A nanobody against a Corynebacterium carrier domain

The surface covered by the binder lay mainly along a helix near the C-terminus of the target, a carrier domain-containing protein from Corynebacterium. Small alanine and glycine residues sat there among acidic side chains, bordered by a shorter helical stretch, nearby loops and the start of the chain. The binder was a nanobody of 119 residues. All structures and binding outcomes described here came from computational prediction, not from measurement.

Target sequence: MISPELASIIEEASGLEAEALTPDAKLRELGITSLSMIEIAVRAEDAFGVRLYDDVVYNLQTVGDLAAHIEAETDSPDGA

Starting nanobody: QVQLQESGGGLVQSGGSLRLSCAASRNISDIVLIGWYRQAPGNQRELVASILSSGLTLYVDSVKGRFTISRDIAENTVYLQMNSLNPEDTAVYYCKGFLYLRGELESYWGKGTQVTVSS

Here is the predicted structure of the unmutated complex.
Amino acid sequence: MISPELASIIEEASGLEAEALTPDAKLRELGITSLSMIEIAVRAEDAFGVRLYDDVVYNLQTVGDLAAHIEAETDSPDGA
Amino acid sequence: QVQLQESGGGLVQSGGSLRLSCAASRNISDIVLIGWYRQAPGNQRELVASILSSGLTLYVDSVKGRFTISRDIAENTVYLQMNSLNPEDTAVYYCKGFLYLRGELESYWGKGTQVTVSS
Repeated sequence: MISPELASIIEEASGLEAEALTPDAKLRELGITSLSMIEIAVRAEDAFGVRLYDDVVYNLQTVGDLAAHIEAETDSPDGA
Repeated sequence: QVQLQESGGGLVQSGGSLRLSCAASRNISDIVLIGWYRQAPGNQRELVASILSSGLTLYVDSVKGRFTISRDIAENTVYLQMNSLNPEDTAVYYCKGFLYLRGELESYWGKGTQVTVSS
């Protein structure tokens, strides 16, 4: 399972239930649109203090990929 | 459990190149993300590049166009090719691997390899 905070962000932006958000779940198959991914990225940047560049956001394939990328960025100092 | 071991660091002149290696103890296709980080003296450790199991690569702005992350699945090794190095790239470089174990995201650090760029 991904973190509860990330799950909440995805649920609010997409309408999906947390139980659907498994690490191997593919974002396109869940019906998450490009617009919803932008909203998720903006909210995740704020919630986790990370940077989510557009070219990264559009090319992530699974929920697990997004979660791992956020964790990797969390180990790095954020710019203001 | 994953063990990661970096190698390839050393002393290089400004403008030079180095290739770092991060050898993994398990199939790197099973590791969701491997990231290269660096830490200069007195600074916090920062991510510089990462590669997902899908092959997607990600770079921070300060290294785009100069560094290339790649992998060799047969050798279970991830590489960081560093070109056009300058003294500001001087740091200890670490690899870190992320994988899911029983639905939980786990992570493992390598020991680090020193890169020193002289002017």

Residues were numbered sequentially along each chain, without an antibody numbering scheme. In the starting model, the binder's CDR1 lay against target Ala68, His69 and Ala72, while CDR2 covered Val56, Asn59, Leu60, Asp65 and His69. CDR3 reached from target Met1 and Pro23 along the helix to Asp75, and framework residues met the helix end and the tail beyond it. Each trial made one or more swaps in the parent, the best design up to that point, and was judged against it.

The first trial combined p.Gly103Ser and p.Leu105Ser in CDR3 and came out far behind in the prediction. In the parent, binder Gly103 formed a backbone-to-backbone hydrogen bond with target Met1, and Leu105 rested on target Ala68 and Glu71. The variant could not be placed reliably on the target. Serine offers much less nonpolar surface than leucine and allows less backbone freedom than glycine, so either swap could have contributed.

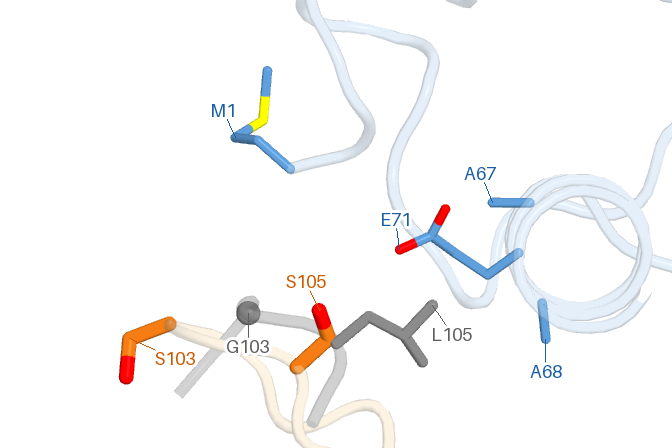
Swaps p.Leu105Ser and p.Gly103Ser are laid onto the parent's pose near target Met1, Ala67, Ala68 and Glu71, with old side chains gray, new ones orange and target residues blue. The close-ups each come from a single predicted structure, whose polar contacts are dashed; some don't hold up in repeat predictions, and the text doesn't count them.

The second trial paired p.Lys96Gln with p.Gly103Asp, also in CDR3, and ranked much lower, with no dependable binding pose. Binder Lys96 had formed a salt bridge with target Asp75, which neutral glutamine could not reproduce. The aspartate added a negative charge near an already acidic target. This trial alone could not separate the two effects.

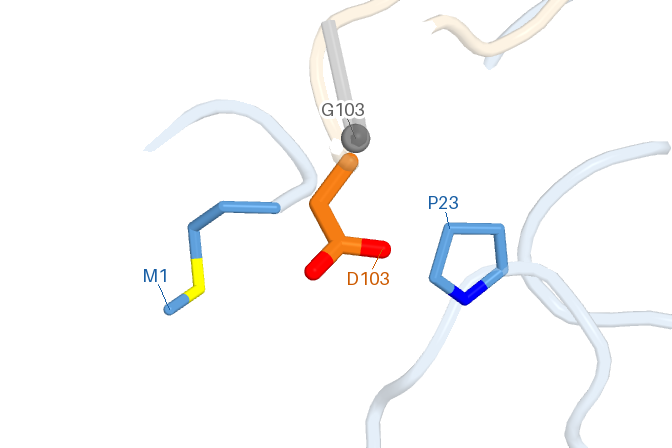
Swap p.Gly103Asp is shown with target Met1 and Pro23.

In the third trial, p.Phe98Trp, the predicted effect was strongly negative. The parent's phenylalanine, in CDR3, lay against target Glu71 and Ala72, whereas tryptophan left the arrangement of the complex uncertain. Its larger double ring may have been too bulky to fit against the helix.

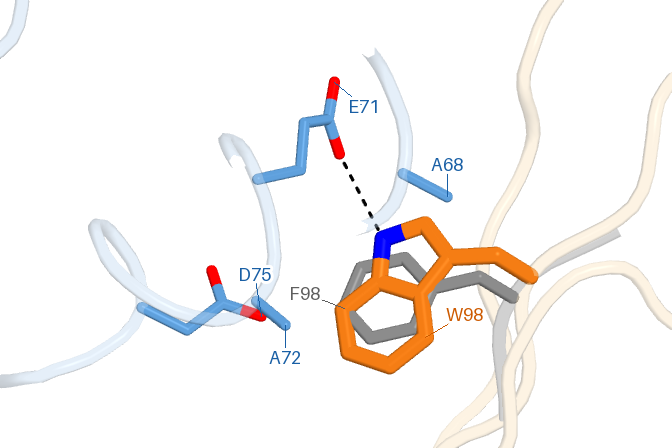
Swap p.Phe98Trp is shown beside target Ala68, Glu71, Ala72 and Asp75.

The fourth trial made p.Gly103Asp alone and ranked about level with the parent, which was retained. Aspartate preserved the backbone hydrogen bond to target Met1 and also touched Pro23. Glycine was therefore not essential for that bond. By inference, the setback in the second trial came from removing the binder's Lys96, alone or in combination with the added acid.

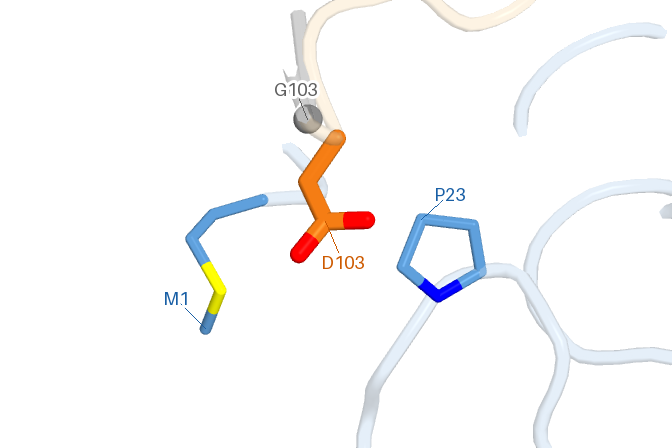
Swap p.Gly103Asp appears next to target Met1 and Pro23.

With p.Tyr100Ser, the fifth trial fell far behind in the prediction. In CDR3 of the parent, Tyr100 packed against target Pro23 and Gly64 and hydrogen-bonded to the Gly64 backbone. The serine variant had no trustworthy pose. Proline and glycine offer good resting places for a flat ring, and serine was probably too short to reach them.

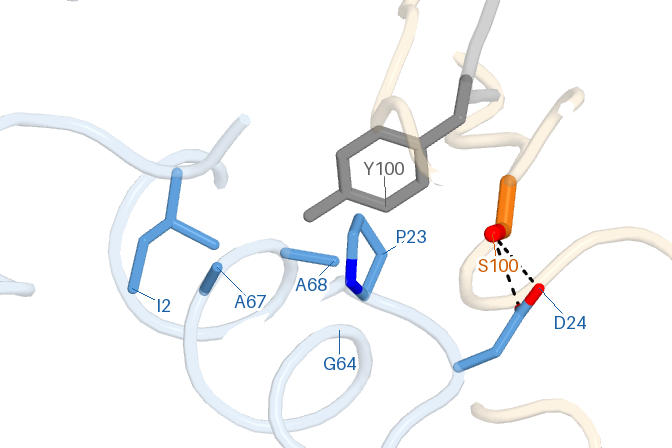
Swap p.Tyr100Ser is shown among target Ile2, Pro23, Gly64, Ala67 and Ala68.

The sixth trial, p.Tyr100His, also ranked far lower and yielded no credible complex. Histidine kept a flat ring and the ability to hydrogen-bond, but it is smaller and more polar than tyrosine. The site at target Pro23 and Gly64 seemed to require more nonpolar surface than it could supply.

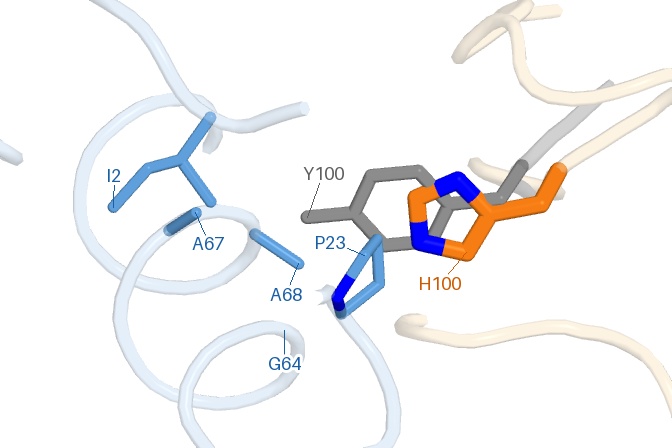
Swap p.Tyr100His is laid onto the parent's pose near target Ile2, Pro23, Gly64, Ala67 and Ala68.

The seventh trial introduced p.Phe98Ile, and the predicted effect was roughly neutral, so the parent stayed. Isoleucine maintained the contacts with target Glu71 and Ala72 and added Ala68. Elsewhere, binder Lys96 gained a salt bridge with target Glu71, binder Leu105 reached Ala67, and binder Arg45 met Pro77. However, the binder's Leu33 and Leu58 lost contact with target His69, and its Tyr100 lost the hydrogen bond to Gly64. These changes appeared to cancel out, suggesting that position 98 did not need an aromatic ring.

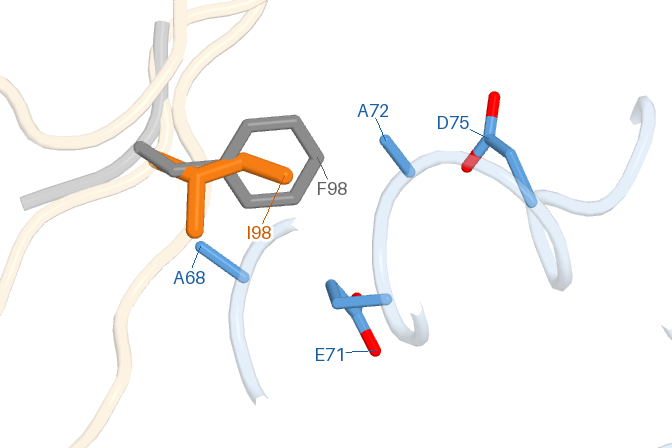
Swap p.Phe98Ile is shown with target Ala68, Glu71, Ala72 and Asp75.

The eighth trial joined p.Leu33Ile in CDR1 with p.Phe98Leu and came out well behind in the prediction, with the docking unresolved. Binder Leu33 had covered target Ala68, His69 and Ala72, and Phe98 had shared Ala72 with it. Both replacements remained hydrophobic, so shape was the likelier problem. Isoleucine branches closer to the backbone than leucine, and leucine lacks phenylalanine's broad face, but neither swap could be singled out.

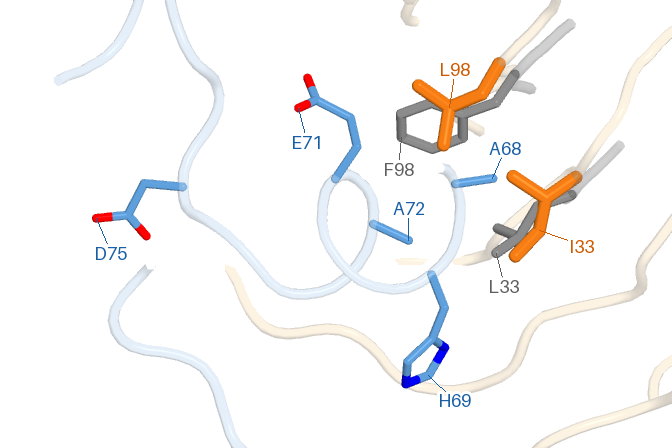
Swaps p.Phe98Leu and p.Leu33Ile are shown against target Ala68, His69, Glu71, Ala72 and Asp75.

For p.Leu33His, the ninth trial, the predicted effect was negative. Leucine's fit over target Ala68, His69 and Ala72 gave way to an uncertain pose. Alanine methyl groups offer no hydrogen-bonding partner, so a rigid, polar ring plausibly suited them less well than an aliphatic side chain.

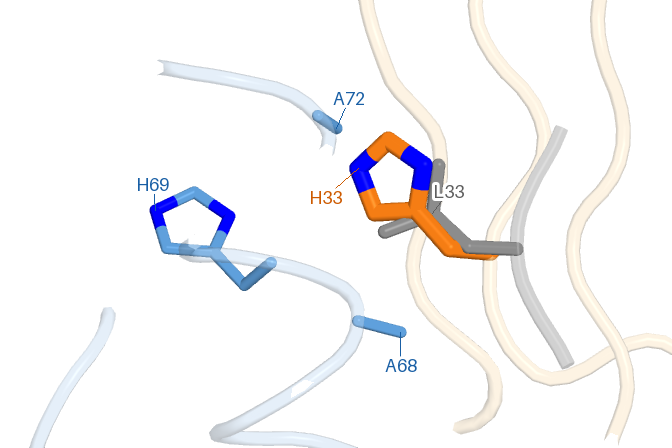
Swap p.Leu33His is shown facing target Ala68, His69 and Ala72.

The tenth trial placed p.Leu56His in CDR2 and ranked lower. Binder Leu56 had leaned on target Asn59 and Leu60, while the histidine variant could not be positioned with confidence. Trading a leucine-to-leucine contact for a more polar ring may have weakened the hydrophobic packing there.

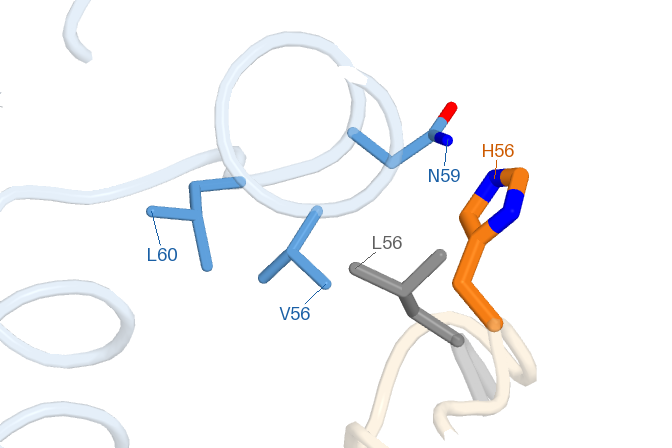
Swap p.Leu56His appears beside target Val56, Asn59 and Leu60.

In the eleventh trial, p.Leu33Phe put the design far behind in the prediction, again without a reliable pose. Phenylalanine is nonpolar, so polarity could not explain every loss at this position. Taken with the histidine result, it suggested that the space over target Ala68, His69 and Ala72 suited leucine's shape and accommodated rings poorly.

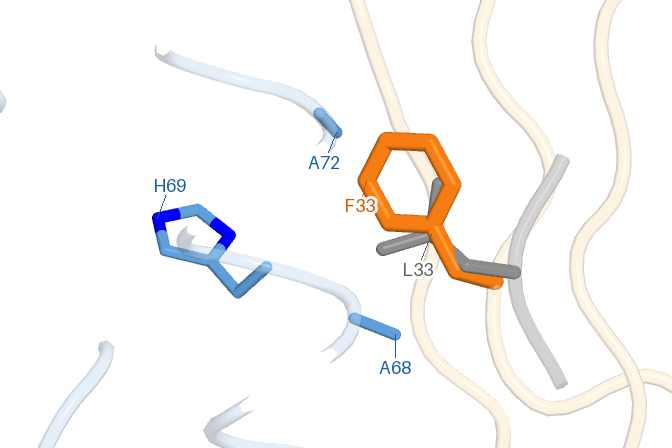
Swap p.Leu33Phe is shown with target Ala68, His69 and Ala72.

The twelfth trial made p.Leu52Phe in CDR2 and came out ahead in the prediction. Leucine had touched only target Asp65, whereas phenylalanine spanned Leu60, Asp65 and His69. Binder Leu47, in the framework, also gained contact with target Ala72. The broader ring probably filled space that leucine had left open between the target's loop and helix. This variant became the parent.

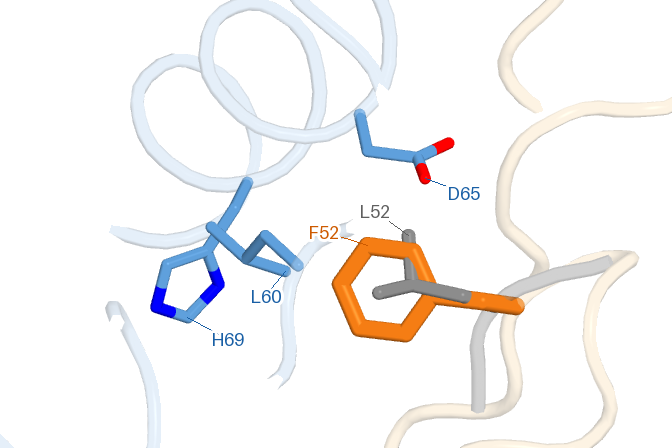
Swap p.Leu52Phe is shown among target Leu60, Asp65 and His69.

The thirteenth trial combined p.Val32Ile in CDR1 with p.Tyr100Leu and ranked far below the new parent. Binder Val32 had sat on target Ala68, and Tyr100 on Pro23 and Gly64, but no convincing pose emerged for the variant. Loss of the ring would agree with the earlier results at position 100, although crowding by the larger isoleucine could not be excluded.

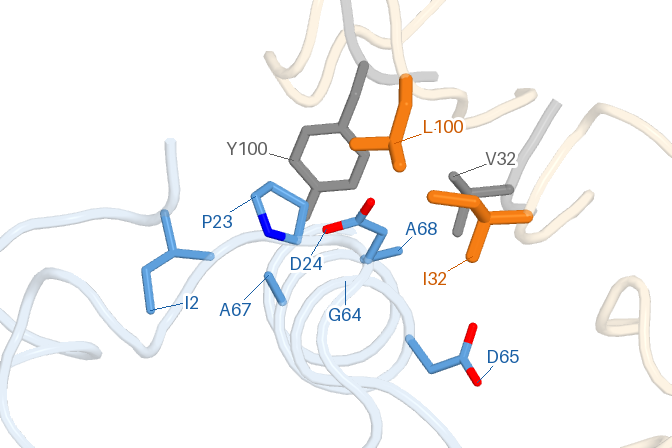
Swaps p.Tyr100Leu and p.Val32Ile are shown near target Ile2, Pro23, Gly64, Asp65 and Ala68.

The fourteenth trial combined p.Val32Thr with p.Tyr100Phe, and the predicted effect was positive. Threonine, close to valine in size and shape, kept the contact with target Ala68. Phenylalanine stayed on target Pro23 and Gly64 and reached Ile2, while giving up the hydrogen bond to Gly64. That bond was evidently dispensable here, and a six-membered aromatic ring seemed the more important feature. The gain could not be assigned to either swap alone, and both passed into the parent.

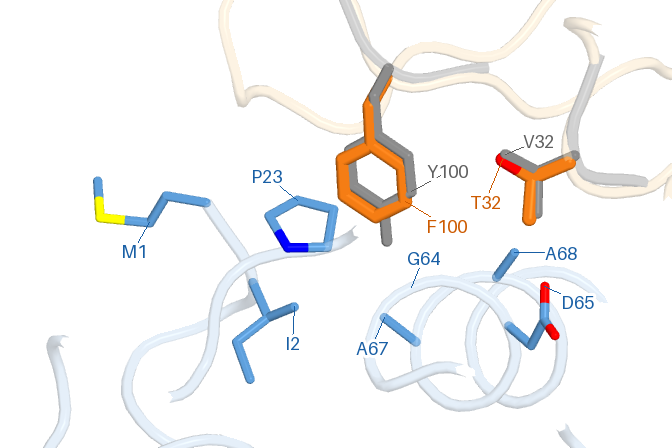
Swaps p.Tyr100Phe and p.Val32Thr are shown near target Ile2, Pro23, Gly64, Asp65 and Ala68.

With p.Leu58Asn in CDR2, the fifteenth trial ranked higher. In this parent, binder Leu58 touched only target Val56. Asparagine retained that contact and added a hydrogen bond to target Glu73, a natural partner for its amide. The binder's Phe52 and Leu56 also came against target Val56, and its framework Asp61 hydrogen-bonded to target Tyr53. The improvement probably reflected both the new polar contacts and closer seating of CDR2. The swap was carried forward.

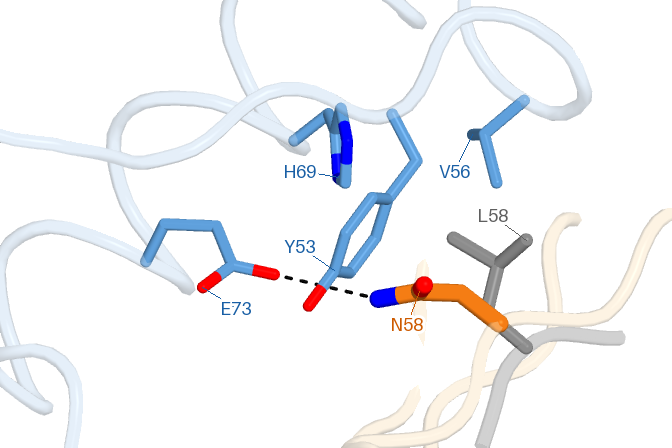
Swap p.Leu58Asn is shown with target Tyr53, Val56, His69 and Glu73.

The sixteenth trial, p.Gly103Trp, came out behind in the prediction and was not kept. Tryptophan preserved the backbone hydrogen bond to target Met1 and added packing against Thr22 and Pro23. These contacts did not explain the lower ranking, and they showed that touching more of the target was no guarantee of a gain.

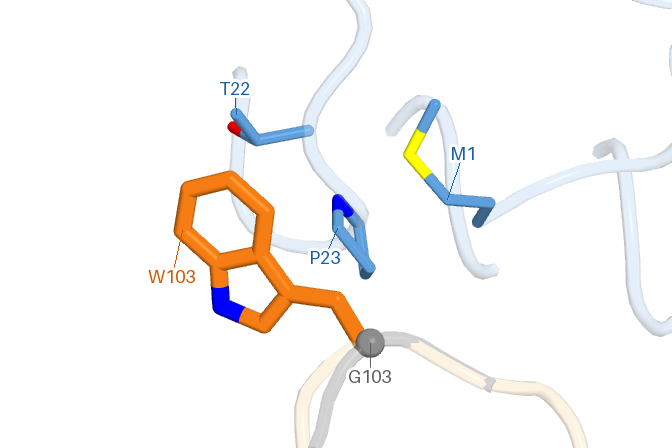
Swap p.Gly103Trp appears beside target Met1, Thr22 and Pro23.

The best design overall was that of the fifteenth trial, carrying p.Val32Thr, p.Leu52Phe, p.Leu58Asn and p.Tyr100Phe. It ranked far higher than the starting nanobody, and its interface was predicted with confidence.

Final nanobody: QVQLQESGGGLVQSGGSLRLSCAASRNISDITLIGWYRQAPGNQRELVASIFSSGLTNYVDSVKGRFTISRDIAENTVYLQMNSLNPEDTAVYYCKGFLFLRGELESYWGKGTQVTVSS

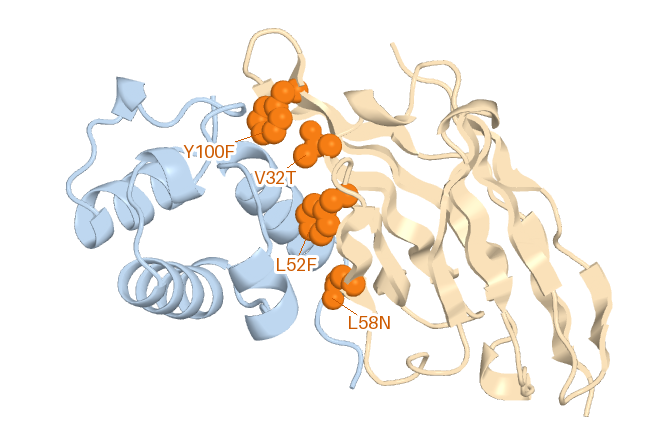
The whole final complex is shown with the target pale blue, the binder pale orange and the side chains that differ from the start as orange spheres.

For this target, the predictions favored closely fitted nonpolar side chains over the helix around Ala68 and Ala72. On the binder, that meant leucine at 33, phenylalanine or isoleucine at 98, and probably leucine at 105, although that position was never changed alone. Phenylalanine suited position 52, across target Val56, Leu60, Asp65 and His69, with leucine at 56 beside it. Position 100 did best with a six-membered aromatic ring over target Pro23 and Gly64, the preferred pairing being phenylalanine there with threonine at 32.

Around this core, the predictions favored polar partners for the target's acids: asparagine at binder position 58 for Glu73 and, on less direct evidence, lysine at 96 for Asp75. Glycine or aspartate served at 103, where the backbone bonded to target Met1. The choices to avoid were histidine or phenylalanine at 33, histidine at 56, serine or histidine at 100, and tryptophan at 98 or 103.